A surface that mixes aromatic rings with charged and polar side chains sets a binder two chemical tasks: covering the nonpolar area, and replacing the water it strips from the polar groups. Here that surface is a largely helical patch on a bacterial YCII-related domain-containing protein, and the binder is an antibody Fv. All structures and outcomes come from computer modelling, and none is confirmed by experiment.

Target sequence: MARAQLLQFIYTLEPVRPEVVTDPNVWTEKDEQTFQRHWAYLSKATEEGIVILAGRAQDGQGPAICVFEAKSEAEARTFMESDPFVAEGFARARLHPFRVALQRKQKI

Starting binder: VH: QVQLVESGGGLVKPGGSLRLSCAASGFKLEVFGVSWVRQAPGKGLEWVGRIRNWWVDGTTDYAAPVKGRFTFSRDDSKNTLYLQMSSLKTEDTALYYCTTKKVDEDDDDKVFEYWGQGTLVTVSS VL: DIQMTQSPSSLSASVGDRVTITCRASQSIKNFLNWYQQKPGKAPKFLIYAASKLGGGVPSRFRGSGSGTDFTLTISSLQPEDFATYYCQQKSGLTSTFGQGTKVEIK

Here is the predicted structure of the unmutated complex.
Amino acid sequence: MARAQLLQFIYTLEPVRPEVVTDPNVWTEKDEQTFQRHWAYLSKATEEGIVILAGRAQDGQGPAICVFEAKSEAEARTFMESDPFVAEGFARARLHPFRVALQRKQKI
Amino acid sequence: QVQLVESGGGLVKPGGSLRLSCAASGFKLEVFGVSWVRQAPGKGLEWVGRIRNWWVDGTTDYAAPVKGRFTFSRDDSKNTLYLQMSSLKTEDTALYYCTTKKVDEDDDDKVFEYWGQGTLVTVSS
Amino acid sequence: DIQMTQSPSSLSASVGDRVTITCRASQSIKNFLNWYQQKPGKAPKFLIYAASKLGGGVPSRFRGSGSGTDFTLTISSLQPEDFATYYCQQKSGLTSTFGQGTKVEIK
């Protein structure tokens, strides 16, 4: 049985306190715990095939992003809002419909 | 299962150099913070330094006695952190541990800290 | 650097005793304090973080308290496996320091 076609989305993450990117001294133990929950959330979703790609710009200026699949915008928004970075108030998120235009082949 | 294994310890003369390794399994070392702690024979614990998590770009901090002489580096393909030690002194003689702290994936109210077995560095004439 | 001073340096206690170890910081470290247990020939074992929060898998007979400069580790009923050396560690800034340790001996 073919699965229902999934839609693709991207969300961006911007820290509520931008200094956490540029000044490591402001990073708290609570921030560390939120990061570890965020990592677990996206790692599990990647293993399950929900997340296509997640990453962060390395220049302190560009975005952190998550590209993923969902059945609807409502489900996509729930997925984004359930990310511990969003749910725990570490980062603001913006959701957009998306289309993966090109992707390199994965190794077997 | 998270594991850390230190290696590279040995006997070295004062002024010499040595590189320790901390090999990680069960987590991505480039993502999570790691600390080094040493213990001289029969003495207490001494914090050496740390490399922070991925979100703060793996910034490093060192204890005053080692600052300028010890440097961290990573090989992400081997999931391994290196501690490069130079200008070694007899007071650097110790068992060197690497350690990481992780929130439990199944119960996010629980925090575990994982330690390796240590690798012995002896600085002696 | 922030100095951490533990008291006592050693103590003797019997199984079932209540044991109290103190740790004093040279300046305020808020609640950024950990406690560790170490047995001879073994790596340290993480007990307490954030002054009072139990690490995963740590028995409830261990309790941490305090804030600012004065901290306490209490073992409510000492067990044979609890004789060890205990260390506090502050993590309030860029660097970290351990206390000198407290050896708990059974007697």

Numbering is sequential along each chain. Binder residues are marked HC (heavy chain) or LC (light chain), and unmarked residues belong to the target. Each variant is built on, and compared with, the best design so far, called the template.

We begin with HC glycine 33 to proline in CDR-H1, where the glycine makes no steady target contact. The predicted binding call is a gain, and this variant becomes the template. HC Pro33 packs against Glu32, although HC Val56 loses Pro24. A side chain here probably fills space that glycine leaves empty.

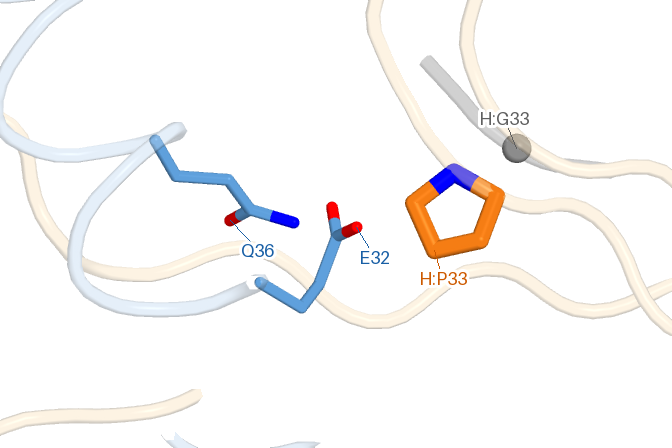
HC glycine 33 to proline near Glu32 and Gln36, with the old residue gray, the new one orange and the target's residues blue. Here and below, any dashes link polar atoms that lie close in one sampled model; the text follows the consensus of the predictions, so the two can differ.

Next, HC tryptophan 55 to methionine in CDR-H2 accompanies HC valine 103 to proline in CDR-H3. The tryptophan lies against Trp27, Phe35, Arg56, Ala64 and Phe85, and the valine against Gln33, Gln36 and Arg37. Their backbones hydrogen-bond to Arg56 and Gln36, respectively. In summary, the prediction is a large setback. The model cannot place the binder confidently. Methionine lacks an aromatic ring and proline lacks a backbone NH, so either could be responsible.

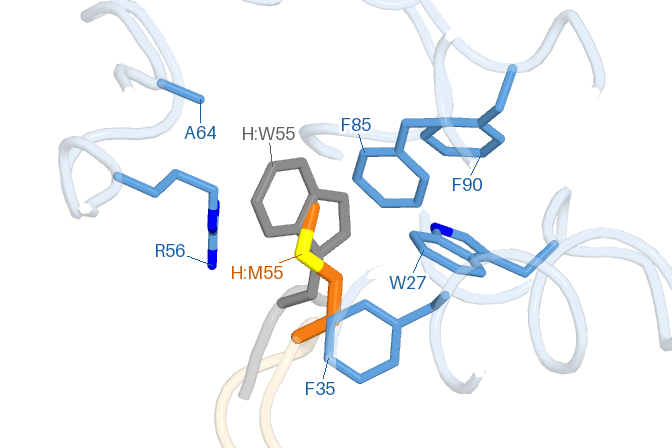
HC tryptophan 55 to methionine, with Trp27, Phe35, Arg56, Ala64, Phe85 and Phe90.

Now pair HC glutamate 105 to leucine in CDR-H3 with LC tyrosine 49 to methionine in the framework. The old residues only graze Ala40 and Gln33, respectively. The computed binding verdict is steady, so the template stays. HC Leu105 packs against Arg37 and Ala40, LC Met49 meets Glu29, and Arg37 trades packing with HC Asp108 for a salt bridge to HC Asp109. The mutations may each do little, or may cancel.

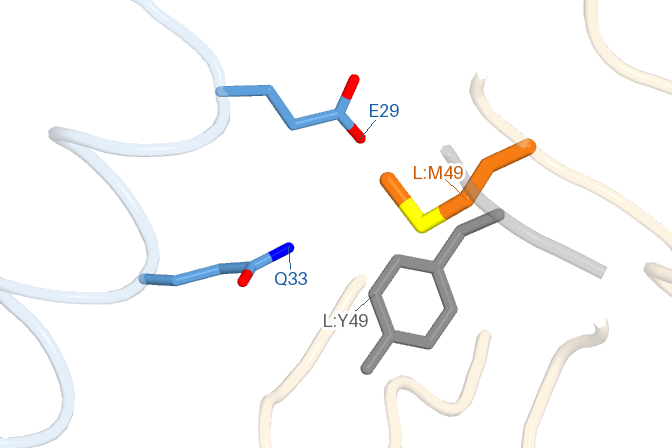
LC tyrosine 49 to methionine, with Glu29 and Gln33.

LC leucine 94 to glycine removes a CDR-L3 side chain resting on Pro24 and Asn25. Taken alone, this variant is expected to bind about as tightly as the template, and is not kept. The glycine only brushes Asn25, but HC Arg52 now hydrogen-bonds to that residue and HC Val56 regains Pro24. Neighbours seem to compensate.

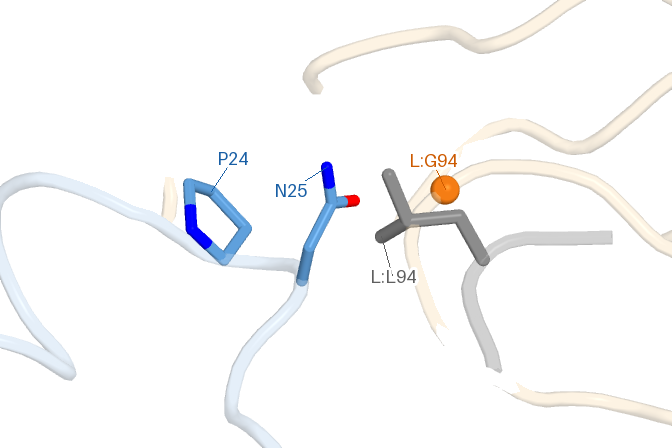
LC leucine 94 to glycine, with Pro24 and Asn25.

The same LC position changes in LC leucine 94 to threonine, together with HC lysine 102 to isoleucine, at a CDR-H3 position in marginal contact with Gln36. The modelled call for the pair is a loss. No reliable binding geometry emerges, so contacts cannot tell us which mutation is responsible.

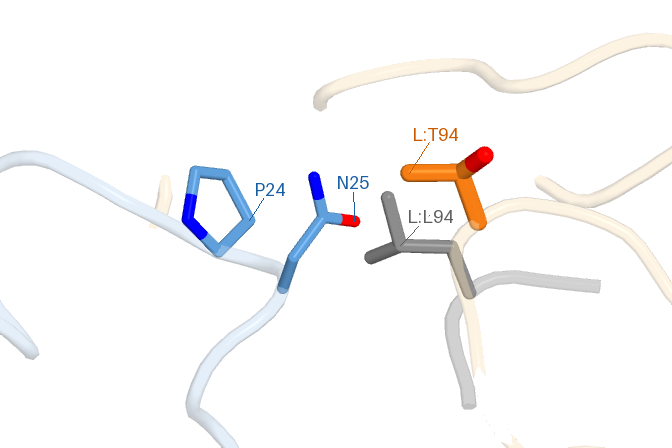
LC leucine 94 to threonine, with Pro24 and Asn25.

HC tryptophan 55 to tyrosine changes the ring that sits among Trp27, Phe35, Arg56, Ala64 and Phe85. The computed summary is an improvement, giving a new template. HC Tyr55 keeps the backbone hydrogen bond and all those partners except Ala64, and adds Val21 and Phe90. The narrower ring appears to suit this hydrophobic pocket, even though Arg56 loses its salt bridge to HC Asp57 and its packing with HC Trp54.

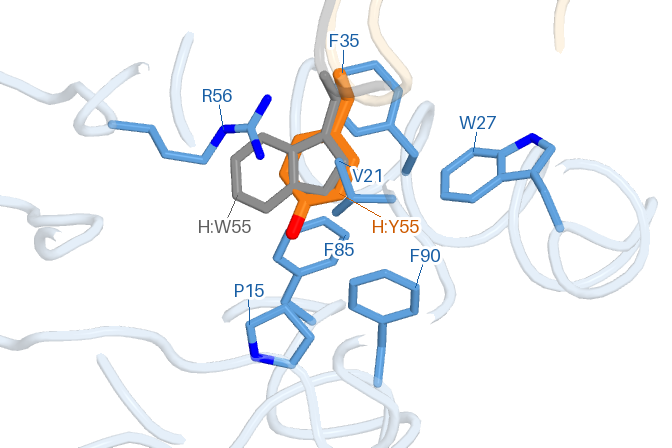
HC tryptophan 55 to tyrosine, with Pro15, Val21, Trp27, Phe35, Arg56, Phe85 and Phe90.

HC tyrosine 55 to valine puts a small branched side chain in that pocket. The verdict on predicted binding is much worsened. The complex no longer takes a dependable shape. Valine is presumably too short to reach the surrounding rings, so hydrophobicity alone seems insufficient.

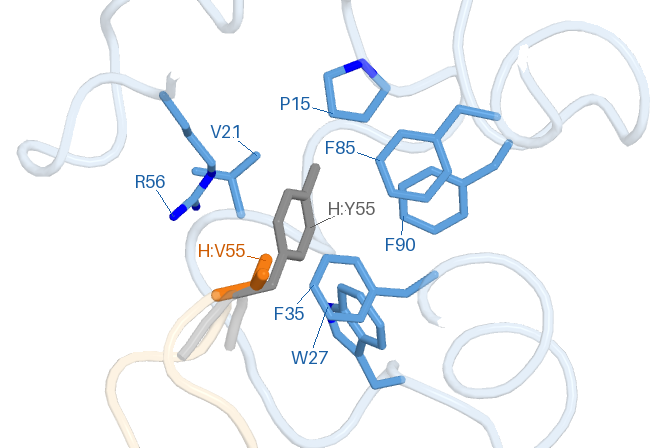
HC tyrosine 55 to valine, with Pro15, Val21, Trp27, Phe35, Arg56, Phe85 and Phe90.

HC proline 33 to asparagine revisits the contact with Glu32. On its own, this variant is predicted to bind about as well as the template, which we retain. HC Asn33 packs against Glu32 and hydrogen-bonds to it, while HC Asn53 loses its own bond to that residue. One donor apparently replaces another, and occupying the space may matter more than proline's rigidity.

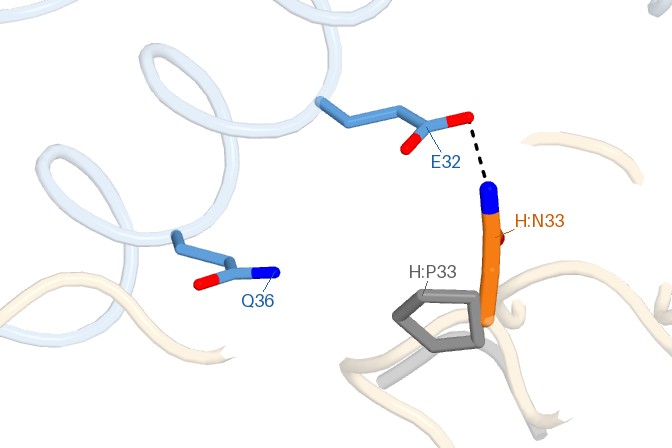
HC proline 33 to asparagine, with Glu32 and Gln36.

HC phenylalanine 32 to lysine replaces a CDR-H1 ring lying against Gln36. The predicted call is a loss. The lysine packs against Gln36 and hydrogen-bonds to it, but the backbone bonds from HC Lys101 and HC Val103 to Gln36 disappear. One new bond probably does not repay the two lost.

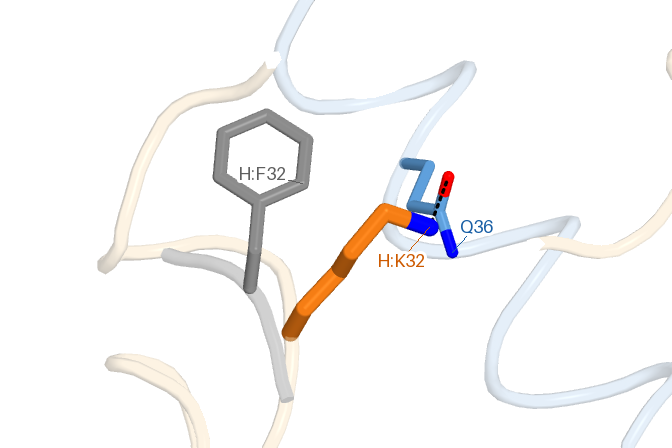
HC phenylalanine 32 to lysine, with Gln36.

HC tryptophan 54 to glutamine alters the CDR-H2 residue that leans on Trp39. Summing up, the model predicts a severe setback. It finds no trustworthy arrangement of the complex. The indole may cover nonpolar surface, or brace its loop, in a way that a flexible amide cannot.

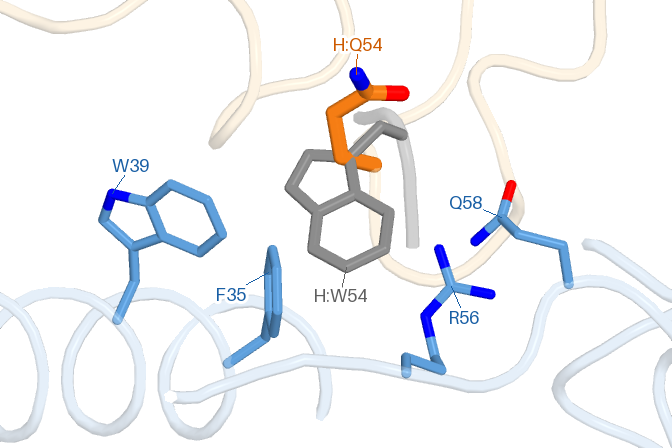
HC tryptophan 54 to glutamine, with Phe35, Trp39, Arg56 and Gln58.

HC lysine 101 to leucine in CDR-H3 comes with LC phenylalanine 32 to glutamate in CDR-L1. The lysine forms a salt bridge with Glu29 and a backbone hydrogen bond with Gln36, while the phenylalanine has no stable contact. The modelled verdict is improved binding, and both mutations enter the template. HC Leu101 keeps the backbone bond, LC Glu32 makes no lasting contact, and LC Lys91 now packs against Glu29. That lysine may stand in for the lost one, but we cannot divide the credit between the mutations.

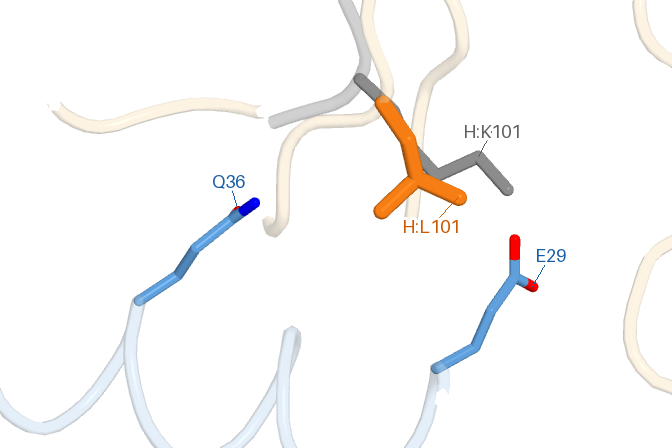
HC lysine 101 to leucine, with Glu29 and Gln36.

HC asparagine 53 to glutamate changes a CDR-H2 residue that hydrogen-bonds to Glu32 and touches Phe35. By itself, this variant is expected to bind far less tightly than the template. Its placement on the target becomes uncertain. The likely cause is repulsion, since a carboxylate replaces a hydrogen-bond donor beside another carboxylate.

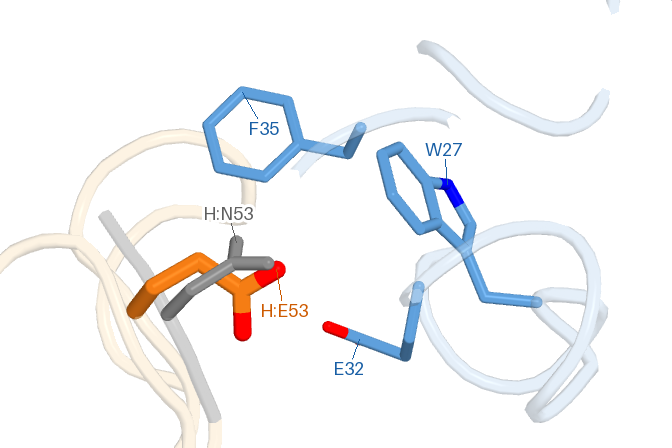
HC asparagine 53 to glutamate, with Trp27, Glu32 and Phe35.

HC glutamate 30 to arginine reverses a CDR-H1 charge that has no regular target partner. The computed call is a gain, and the mutation is carried forward. The arginine also lacks a partner, though HC Tyr55 now reaches Val20. Direct contacts do not explain this result, which might reflect longer-range electrostatics or a shift in the loop.

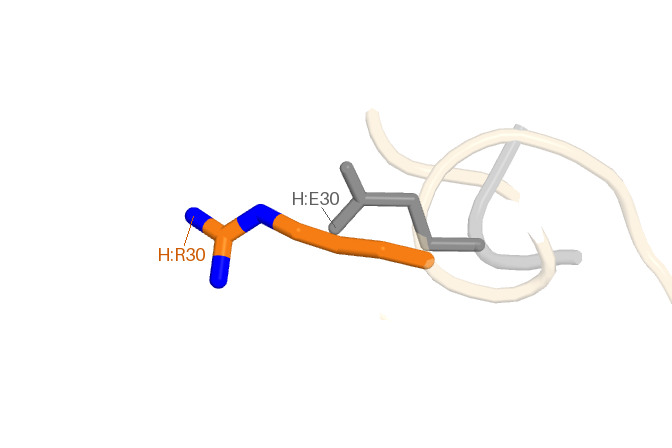
HC glutamate 30 to arginine, with no target residue near enough to draw.

HC lysine 102 to isoleucine now appears singly, again replacing a residue that skims Gln36. The summary prediction is a setback, so the lysine stays. Isoleucine also only skims Gln36. HC Val111 gains Gln33, but HC Asp108 loses its packing and backbone bond with Arg37. Branching near the backbone may distort CDR-H3, which could also account for the earlier pair containing this mutation.

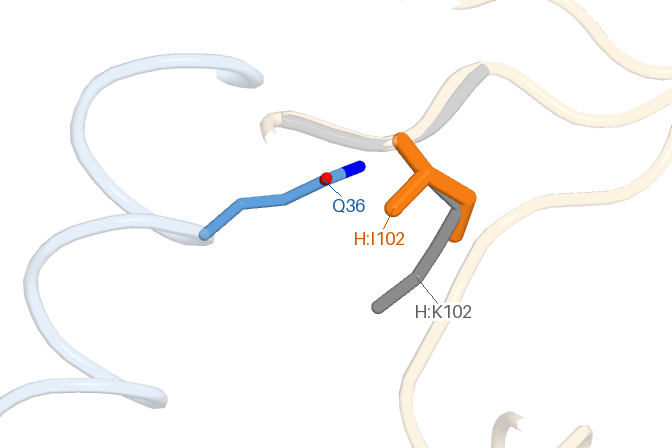
HC lysine 102 to isoleucine, with Gln36.

HC glutamate 105 to valine is combined with LC leucine 94 to glycine. In this template the glutamate has no consistent contact, and the leucine rests on Asn25. The predicted verdict is improved binding, and both are kept. HC Val105 packs against Arg37 and Ala40, HC Asp109 replaces HC Asp108 against Arg37, and LC Gly94 hardly reaches Asn25. The glycine alone was neutral on an earlier template, which points toward the valine. However, valine is never tested singly, and leucine made the same contacts in a pair that brought no gain.

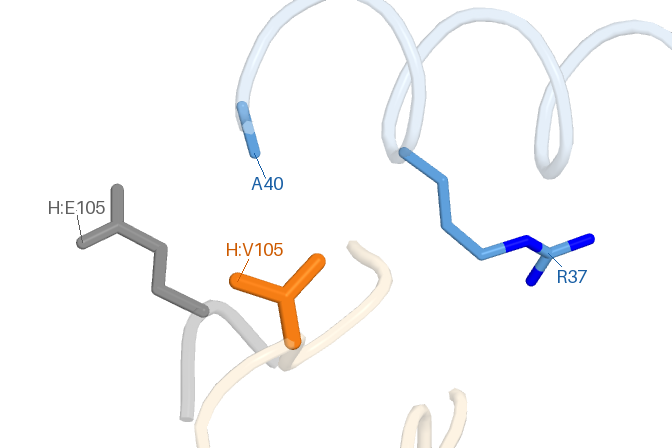
HC glutamate 105 to valine, with Arg37 and Ala40.

This variant is the best overall, with a confidently modelled interface and predicted binding far better than the start. It carries HC Arg30, Pro33, Tyr55, Leu101 and Val105, with LC Glu32 and Gly94.

Final binder: VH: QVQLVESGGGLVKPGGSLRLSCAASGFKLRVFPVSWVRQAPGKGLEWVGRIRNWYVDGTTDYAAPVKGRFTFSRDDSKNTLYLQMSSLKTEDTALYYCTTLKVDVDDDDKVFEYWGQGTLVTVSS VL: DIQMTQSPSSLSASVGDRVTITCRASQSIKNELNWYQQKPGKAPKFLIYAASKLGGGVPSRFRGSGSGTDFTLTISSLQPEDFATYYCQQKSGGTSTFGQGTKVEIK

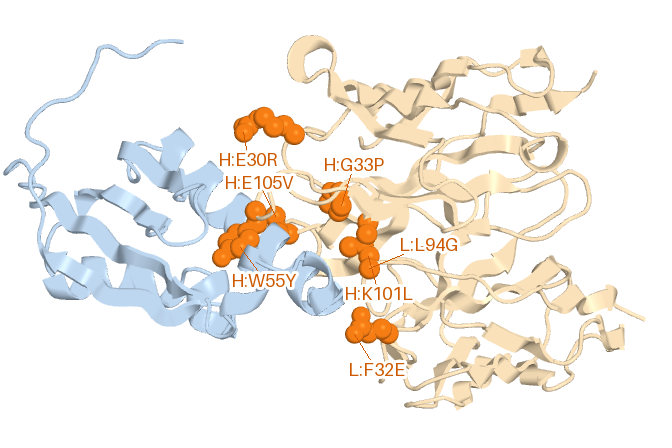
The whole final complex, with the target pale blue, the binder pale orange and side chains that differ from the start as orange spheres.

What does this target want? The predictions favor an aromatic CDR-H2, with HC Tyr55 in the pocket around Trp27, Phe35, Phe85 and Phe90, and HC Trp54 against Trp39. At the target's Glu32, they favor the neutral donor HC Asn53 and a compact side chain, proline or asparagine, at HC 33. Gln36 is best served by the HC Phe32 ring and backbone hydrogen bonds from HC 101 and 103. More tentatively, the models favor valine at HC 105 against Arg37 and Ala40, and they prefer arginine to glutamate at HC 30, while LC 94 can do without a side chain. They argue against losing the rings at HC 32, 54 or 55, placing an acid at HC 53, or putting isoleucine at HC 102.